How does an antibody grip a surface crowded with carboxylates? The site on this target, a DUF2283 domain-containing protein from the TACK group, lies mostly on strands, where aspartates and glutamates sit among hydrophobic side chains and a few basic ones. Covering a charged group strips away its water, a cost that a binder has to repay with new interactions.

Target sequence: MPVEFHVKYDKSVDALYIRLRDGRIVESDEVTPGIIVDFNENNEVIGIEILQVSKRKLDLLKLLMEGPEALVAIA

Starting antibody Fv: VH: QVQLVQSGAEVKKPGASVKVSCKASGYFFDLYNINWMRQAPGQGLEWMGWINPDNGDTKYADKFQGRVTFTLDTSISTAYMELSRLRSDDTAVYYCARDKPYGDKFPYWGQGTLVTVSS VL: DVVMTQSPLSLPVTLGQPASISCRSSQSLLNSNGNNLLHWYLQKPGQSPQLLIYKASKRRSGVPDRFSGSGSGTDFTLKISRVEAEDVGVYYCMQSLQLPYTFGQGTKLEIK

Folding the sequences together gives this model.
Amino acid sequence: MPVEFHVKYDKSVDALYIRLRDGRIVESDEVTPGIIVDFNENNEVIGIEILQVSKRKLDLLKLLMEGPEALVAIA
Amino acid sequence: QVQLVQSGAEVKKPGASVKVSCKASGYFFDLYNINWMRQAPGQGLEWMGWINPDNGDTKYADKFQGRVTFTLDTSISTAYMELSRLRSDDTAVYYCARDKPYGDKFPYWGQGTLVTVSS
Amino acid sequence: DVVMTQSPLSLPVTLGQPASISCRSSQSLLNSNGNNLLHWYLQKPGQSPQLLIYKASKRRSGVPDRFSGSGSGTDFTLKISRVEAEDVGVYYCMQSLQLPYTFGQGTKLEIK
């Protein structure tokens, strides 16, 4: 099953946004400091906002292989 | 680091207008609304409204409708609140705060801007 | 408008003792997703408000675990298990179910 992410990075604010799914956002939560997760009505992840990106060890390959749960561990 | 930095204190006469700025940093400006609250000396907090930086939509509390205007300069990630026809009971500290739609409310606030209205 | 009523309005507490603050809304704050849209803030002297508890019971990251929120519908409680000197300030509840967002009157906590 192909996986497609839409990624936005802004160096000036050191923030990353990863959109995993189209849909309406009905819930958001900061699951760890500086990582905010957006959910649809089925509790599926729509997108993930990551702040202070340069201070983190992000593993995009791990995200692709294991899904968005891998991002919670980097907190 | 998420920051909201507001413009400095203002002293105004009744009938004048004031414009307070709120410069955001450390996050995607267009993902969150900027809300404005005020707090008169020794009093509680009062919500004035919000502006959506993504599309420019605004919502004003009825009490302020017709006197308050929210604007943006997205090139510098800054929101503005202008309050016109000032009167002495508009003396307050004015705060901007970032709104997380559908989640926790106002985890980040500006430092506040004291506006004093006196003759 | 949704009216938010706090009690007590003044809360002197002995250092190290528990404290409890009540917030009552004029209508239910439970949304269609089962969340209570009630939030707690602390405003320390000379500072901006800071978020402590959101959605009635969720503690914001970095807030000490001696703070807890409970309640549902129209009745909510903020508890501090052991008051410390840094907890001094004014506590506000706020509802975000309906516009305009509205705050309680505030509860001033002080060490006696």
């Amino acid at each position: 099953m192909p996986v497609e992410f839409h990624v936005k990075y802004d160096k000036s604010v050191d923030a990353l946004y990863i959109r995993l799914r189209d849909g309406r956002i009905v819930e958001s939560d900061e699951v760890t400091p500086g990582i905010i997760v957006d959910f649809n009505e089925n509790n599926e992840v729509i997108g993930i906002e990551i702040l202070q990106v340069s201070k983190r060890k992000l593993d995009l390959l791990k995200l692709l292989m294991e899904g968005p749960e891998a991002l919670v561990a980097i907190a | 680091q998420v920051q909201l930095v507001q413009s400095g204190a203002e002293v105004k006469k009744p009938g004048a207008s004031v414009k307070v700025s709120c410069k955001a940093s450390g996050y995607f400006f267009d993902l969150y609304n900027i809300n404005w609250m005020r707090q008169a000396p020794g009093q509680g907090l009062e919500w004035m409204g919000w502006i959506n930086p993504d599309n420019g939509d605004t919502k004003y509390a009825d009490k302020f409708q017709g006197r308050v205007t929210f604007t943006l300069d997205t090139s510098i990630s800054t929101a503005y609140m202008e309050l016109s026809r000032l009167r002495s009971d508009d003396t307050a500290v004015y705060y901007c705060a970032r709104d997380k739609p559908y989640g926790d409310k106002f985890p980040y606030w500006g430092q506040g801007t004291l506006v004093t209205v006196s003759s | 408008d949704v009216v938010m009523t706090q009690s007590p309005l003044s809360l002197p507490v002995t250092l190290g003792q528990p404290a409890s603050i009540s917030c009552r809304s004029s209508q239910s704050l439970l949304n269609s997703n089962g969340n209570n849209l009630l939030h707690w803030y602390l405003q320390k002297p000379g500072q901006s408000p800071q978020l402590l508890i959101y959605k009635a019971s969720k503690r914001r990251s970095g807030v000490p675990d001696r703070f807890s929120g409970s309640g549902s519908g129209t009745d909510f409680t903020l508890k501090i298990s052991r008051v410390e000197a840094e907890d001094v300030g004014v506590y506000y509840c706020m509802q975000s179910l309906q516009l305009p967002y509205t705050f309680g009157q505030g509860t001033k906590l002080e060490i006696k």

Binder residues are marked VH or VL and numbered sequentially along each chain. Each mutant is compared with the baseline, the best design so far. All structures and effects here are computed predictions of the interface, not measurements.

## Mutant 1: VH 108, VL 55 and 58

VH Y108D with VL K55V/K58A is far less likely to bind, by the model. VL K55 forms a salt bridge with target E27, which valine cannot replace. VH Y108 only grazes target E30, but an aspartate there could set acid against acid. The mutant has no reliably predicted pose, so unfavorable charge is an inference.

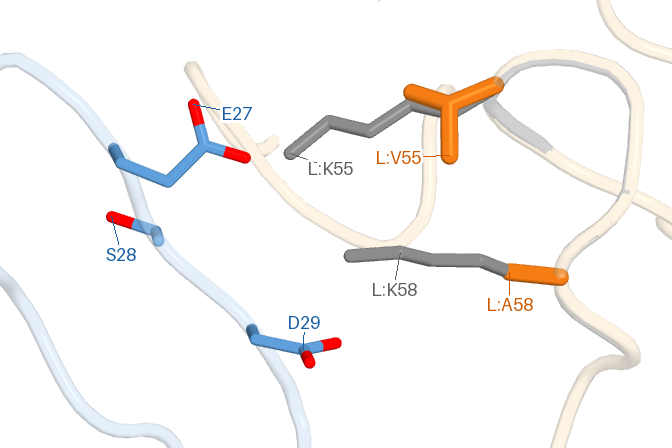
VL K55V/K58A, laid onto the baseline pose near target E27, S28 and D29, with old side chains gray, new ones orange and target residues blue. Here and below, any dashes link polar atoms that lie close in one sampled model; the description keeps to bonds found in a majority of the models.

## Mutant 2: VH 28 and 100, VL 33

For VH F28I/K100S with VL N33D, the predicted effect is strongly negative. In the baseline, VH F28 covers target K8, Y9, D10, A15, L16 and Y17, VH K100 rests against target S28, and VL N33 brushes target V26. The new complex is too uncertain to show which edit does the damage.

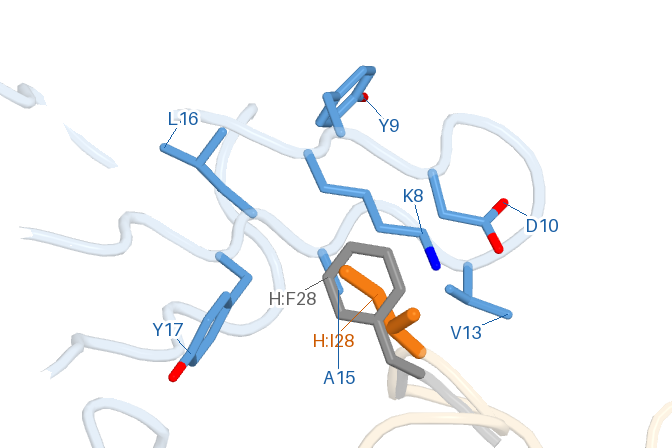
VH F28I beside target K8, A15, L16 and Y17.

## Mutant 3: VH 31

VH L31I is expected to reduce affinity. The leucine lies against target Y17 and E49. Isoleucine is just as large but branches nearer the backbone, so shape probably matters here, although the model offers no dependable pose to check.

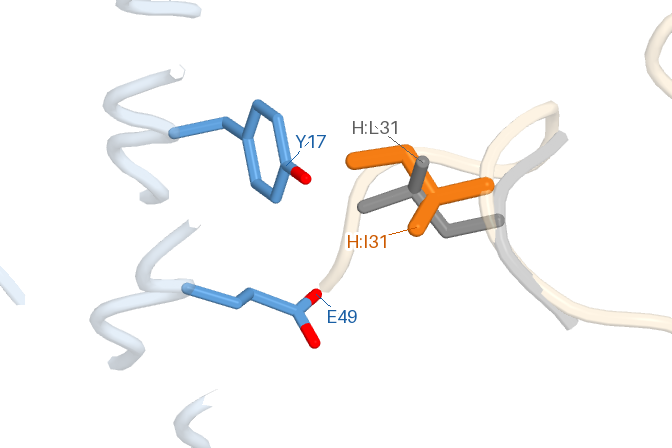
VH L31I with target Y17 and E49.

## Mutant 4: VH 102

With VH Y102M, the predicted effect is neutral, and the baseline stays. Tyrosine contacts target I25 and V26 and shares a backbone hydrogen bond with target S28. Methionine keeps only the V26 contact, which suggests that the ring is dispensable.

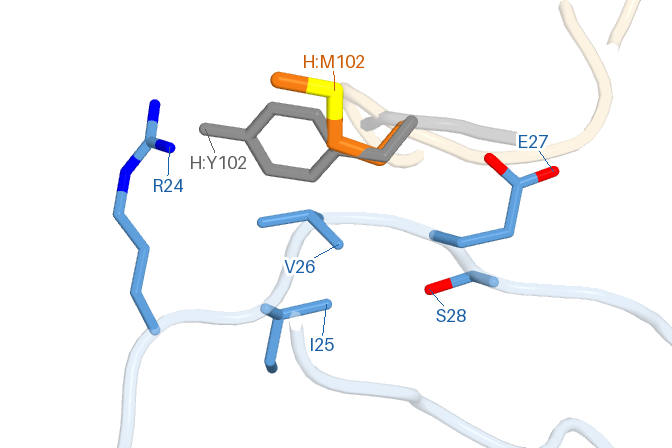
VH Y102M along target R24 to S28.

## Mutant 5: VH 28, VL 61

VH F28V with VL S61L is expected to reduce affinity sharply. Valine may cover too little of the target patch around A15 and Y17, while leucine adds bulk where VL S61 meets target P33. No trustworthy pose emerges to separate these possibilities.

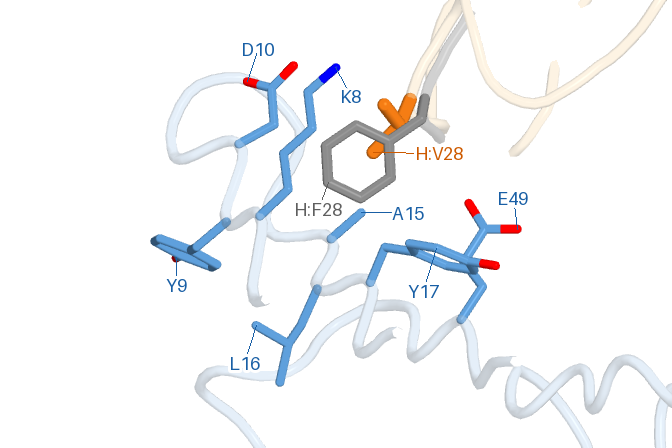
VH F28V near target A15, L16, Y17 and E49.

## Mutant 6: VH 28 and 101

By the model, VH F28N/P101Y is less likely to bind. A small polar amide replaces the broadly packed phenyl ring, and a loop proline that skims target S28 becomes tyrosine. Lost packing or altered loop shape could be responsible, but the new contacts are unresolved.

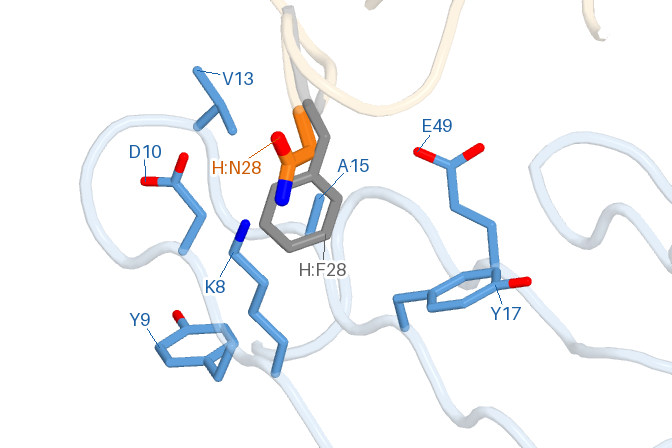
VH F28N near target K8, D10, A15 and Y17.

## Mutant 7: VH 100 and 102, VL 54

VH K100N/Y102K with VL Y54D leaves expected affinity about level and is not kept. VH 102 loses steady contact, VH 100 loosens on target S28, and VL 54 gives up its hydrogen bond to target D29. Neighbors appear to compensate: VH R98 gains a salt bridge to target E49, and VH P101 settles against target E27 and S28.

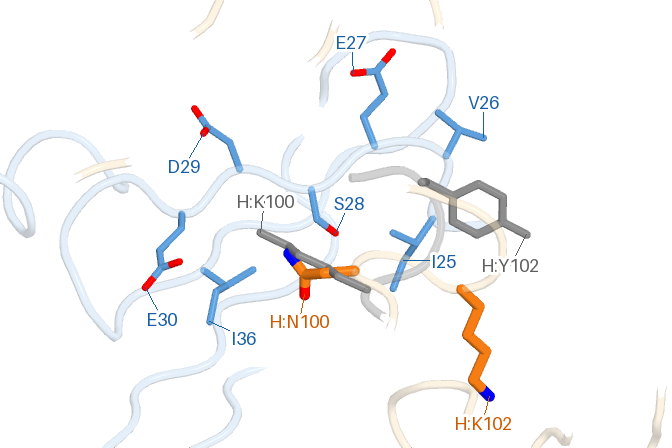
VH K100N/Y102K with target I25 to E30 and I36.

## Mutant 8: VH 26 and 102, VL 55

The predicted effect of VH G26V/Y102L with VL K55N is negative, and the pose is uncertain. Since VH 102 has tolerated other side chains, suspicion falls on the lost salt bridge from VL K55 to target E27. Replacing the flexible VH G26, which lies near target V13 and L51, may also count.

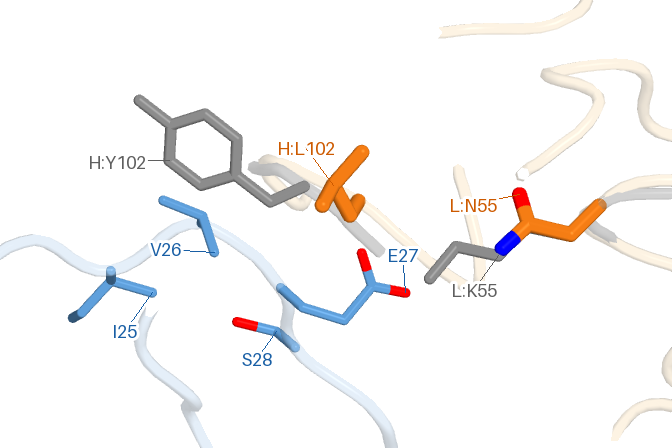
VH Y102L and VL K55N, laid onto the baseline pose beside target I25 to S28.

## Mutant 9: VH 104

VH D104S is expected to enhance affinity, and it becomes the baseline. The aspartate sits close to target E30, like charge against like, whereas serine makes no steady contact. Elsewhere, VH K105 gains a hydrogen bond to the target S28 backbone, VL N33 gains one to target N43, and VL K55 packs against target E27. Relief of repulsion is the likely cause: an edit can help without making a contact of its own.

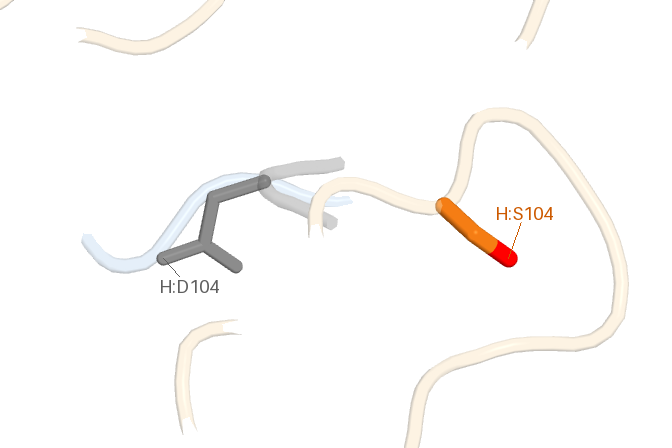
VH D104S, with the old binder laid onto the new pose and no target residue close enough to draw.

## Mutant 10: VH 28

VH F28I alone is about as likely to bind as the baseline, by the model, and is set aside. Isoleucine keeps target K8, A15, L16 and Y17, drops Y9 and D10, and adds a hydrogen bond from its backbone to target E49. Meanwhile, target D29 trades VL Y54 for a salt bridge with VL K55. An aromatic ring thus seems optional at VH 28.

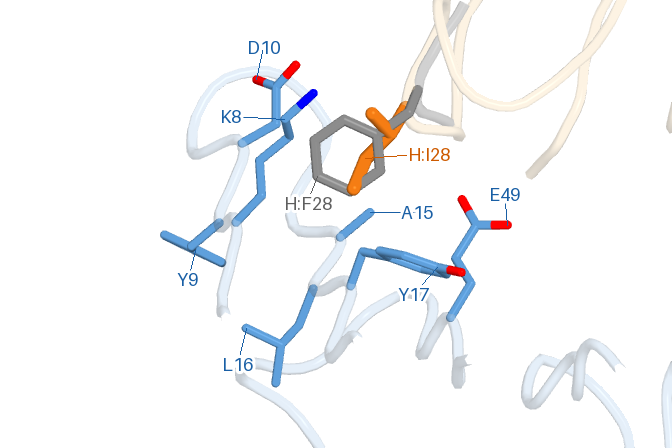
VH F28I among target K8, A15, L16, Y17 and E49.

## Mutant 11: VH 28 and 32, VL 55

VH F28W/Y32M with VL K55H has a large negative predicted effect. Methionine lacks the hydroxyl that VH Y32 can offer target E49, and mostly neutral histidine is a poor substitute for lysine beside target E27. Tryptophan may also crowd its patch. Without a reliable pose, all three remain suspects.

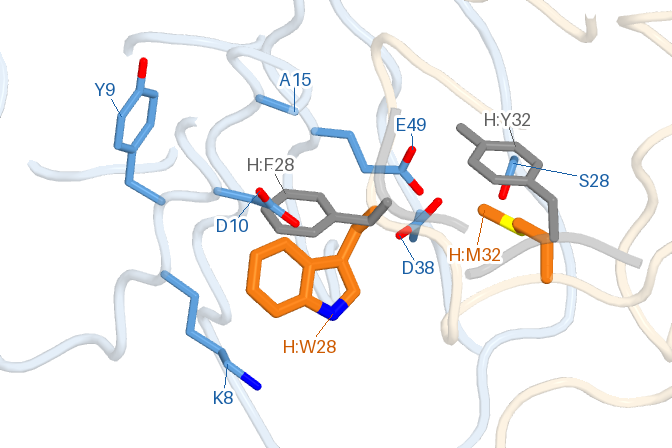
VH F28W/Y32M near target K8, A15, D38 and E49.

## Mutant 12: VL 33

VL N33D brings no clear change in expected affinity, so the baseline holds. Asparagine hydrogen-bonds to target E27, N43 and the N40 backbone, while aspartate has no steady partner. The salt bridge from VL K58 to target D29 also goes. The contacts do not explain why these losses cost so little.

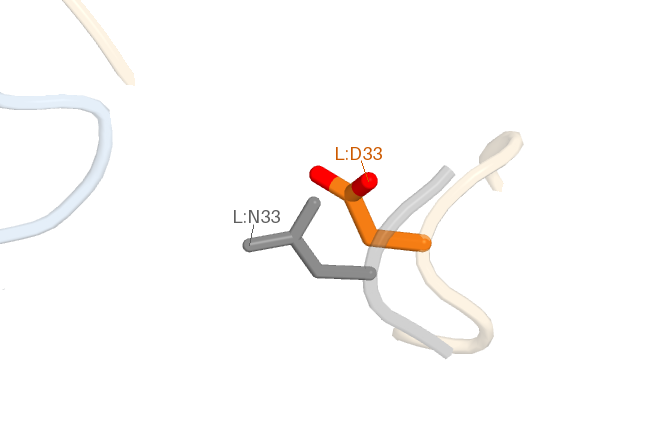
VL N33D, with the old binder laid onto the new pose and no target residue within drawing range.

## Mutant 13: VH 26 and 100

VH G26F/K100H is less likely to bind, by the model. Phenylalanine at VH 26 still only grazes target V13 and L51. In this baseline, VH K100 lies against target S28 and forms a salt bridge with target D38, whereas histidine just leans on target I36. The lost charge pair plausibly contributes, even though VH R98 gains one with target E49.

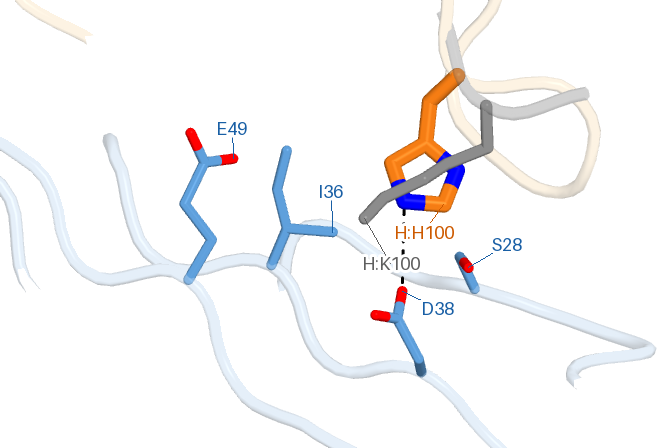
VH K100H with target S28, I36, D38 and E49.

## Mutant 14: VH 100, VL 33

For VH K100R with VL N33D, the predicted effect is positive, and both edits enter the baseline. Arginine keeps the contacts with target S28 and D38, adding a hydrogen bond to S28 and a salt bridge to target E49. Its broad guanidinium group can serve several partners at once. VL D33 has no steady contact and is neutral alone in mutant 12, so arginine probably supplies the gain.

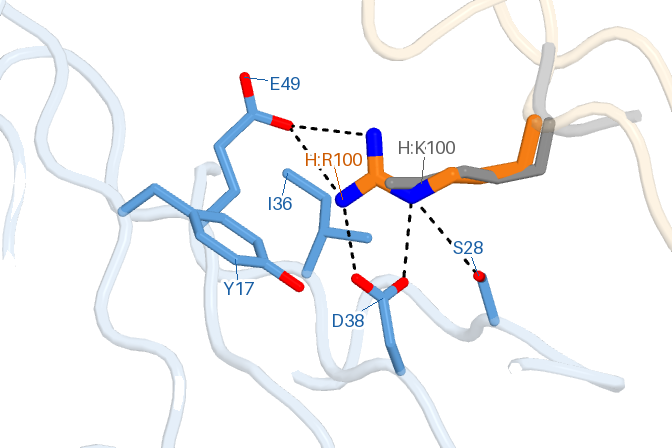
VH K100R with target Y17, S28, D38 and E49.

## Mutant 15: VH 100 and 105, VL 60

VH R100P/K105N with VL R60F is expected to reduce affinity greatly. Proline cannot pair with target D38 or E49, and asparagine may fall short of the target S28 backbone that VH K105 reaches. VL R60 has no steady contact to lose. The pose is unresolved, but removing three positive charges probably suits this acidic site poorly.

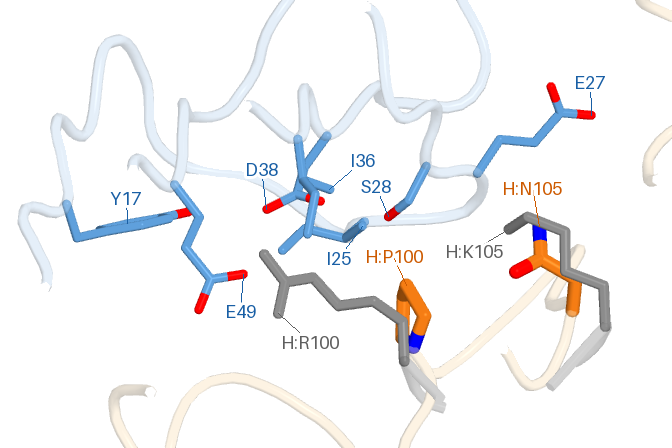
VH R100P/K105N near target E27, S28, D38 and E49.

## Mutant 16: VH 28, 99 and 101

VH F28I/D99S/P101N is more likely to bind, by the model, and all three edits carry forward. VH I28 retains packing with target A15, L16 and Y17 and the backbone hydrogen bond to target E49, though it covers fewer residues. Unlike the proline, VH N101 touches target I25 and hydrogen-bonds to its backbone. VH 99 has no steady contact before or after, but sheds a negative charge.

VH R100 also rearranges, exchanging its bonds to target S28 and E49 for a hydrogen bond to target Y17 and packing against target I25 and D38. The new backbone bond and lower acidity are plausible contributors, but no edit is isolated.

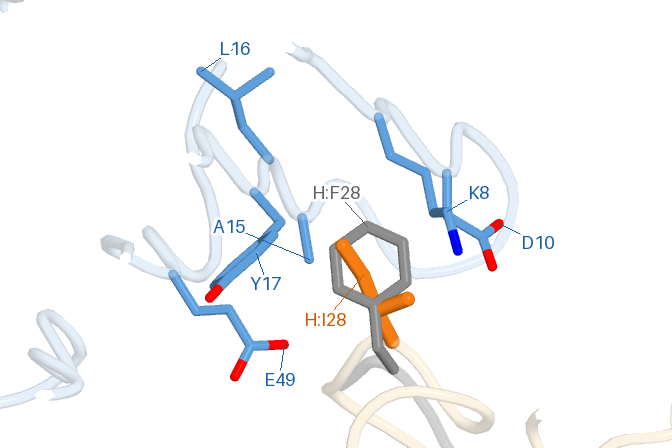
VH F28I beside target A15, L16, Y17 and E49.

## Mutant 17: VH 32 and 100

The predicted effect of VH Y32I/R100K is strongly negative. Isoleucine at VH 32 loses the hydrogen bond to target E49 and hardly reaches it, while VH I28 and L31 lose their holds on that residue too. Lysine forms salt bridges with target D38 and E49 but misses target Y17 and I25. Charge pairing alone apparently cannot replace this network.

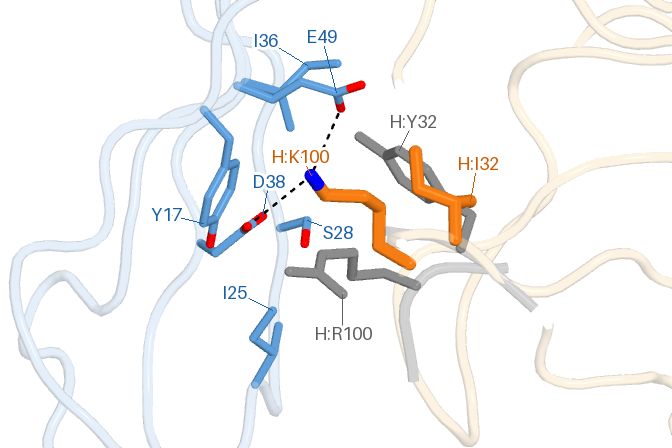
VH Y32I/R100K with target Y17, I25, D38 and E49.

## Mutant 18: VH 30 and 100, VL 55

VH D30S/R100Y with VL K55Y is much less likely to bind, by the model. Three salt bridges disappear: VH 30 to target K8, VH 100 to target D38, and VL 55 to target E27. The pose shifts, and although the tyrosines hydrogen-bond to target E30 and the S28 backbone, these neutral contacts seem an inadequate exchange.

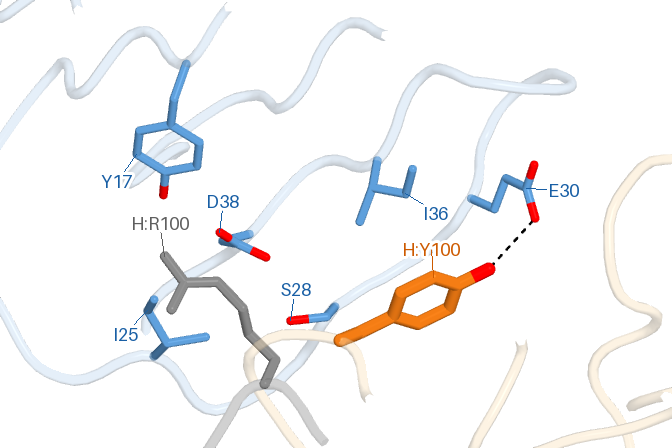
VH R100Y near target S28, E30, I36 and D38.

## The resulting design

The best design is mutant 16, which carries VH F28I/D99S/K100R/P101N/D104S and VL N33D. Its interface is confidently predicted, and by the model it is far more likely to bind than the start.

Final sequence: VH: QVQLVQSGAEVKKPGASVKVSCKASGYIFDLYNINWMRQAPGQGLEWMGWINPDNGDTKYADKFQGRVTFTLDTSISTAYMELSRLRSDDTAVYYCARSRNYGSKFPYWGQGTLVTVSS VL: DVVMTQSPLSLPVTLGQPASISCRSSQSLLNSDGNNLLHWYLQKPGQSPQLLIYKASKRRSGVPDRFSGSGSGTDFTLKISRVEAEDVGVYYCMQSLQLPYTFGQGTKLEIK

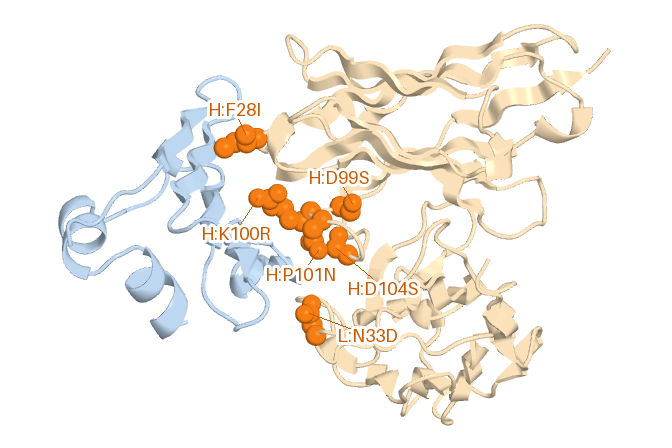
The whole final complex, with the target pale blue, the binder pale orange and side chains that differ from the start as orange spheres.

## What this target wants

The predictions favor hydrophobic cover around target A15, L16 and Y17, from isoleucine or phenylalanine at VH 28 and leucine at VH 31, with tyrosine at VH 32 hydrogen-bonding to target E49. They favor arginine at VH 100 for target D38 and Y17, and lysines at VL 55 and VH 105 for the stretch from target E27 to D29. Asparagine at VH 101 adds a bond to the target I25 backbone, though it is never tested alone. VH 102 is comparatively forgiving.

Acids fit where they face a base, as VH D30 faces target K8 and VL D33 faces target R24 in the final model. The predictions argue against an acid at VH 104 beside target E30, against isoleucine at VH 31, and against combinations that remove VH Y32 or the positive partners of target E27 and D38.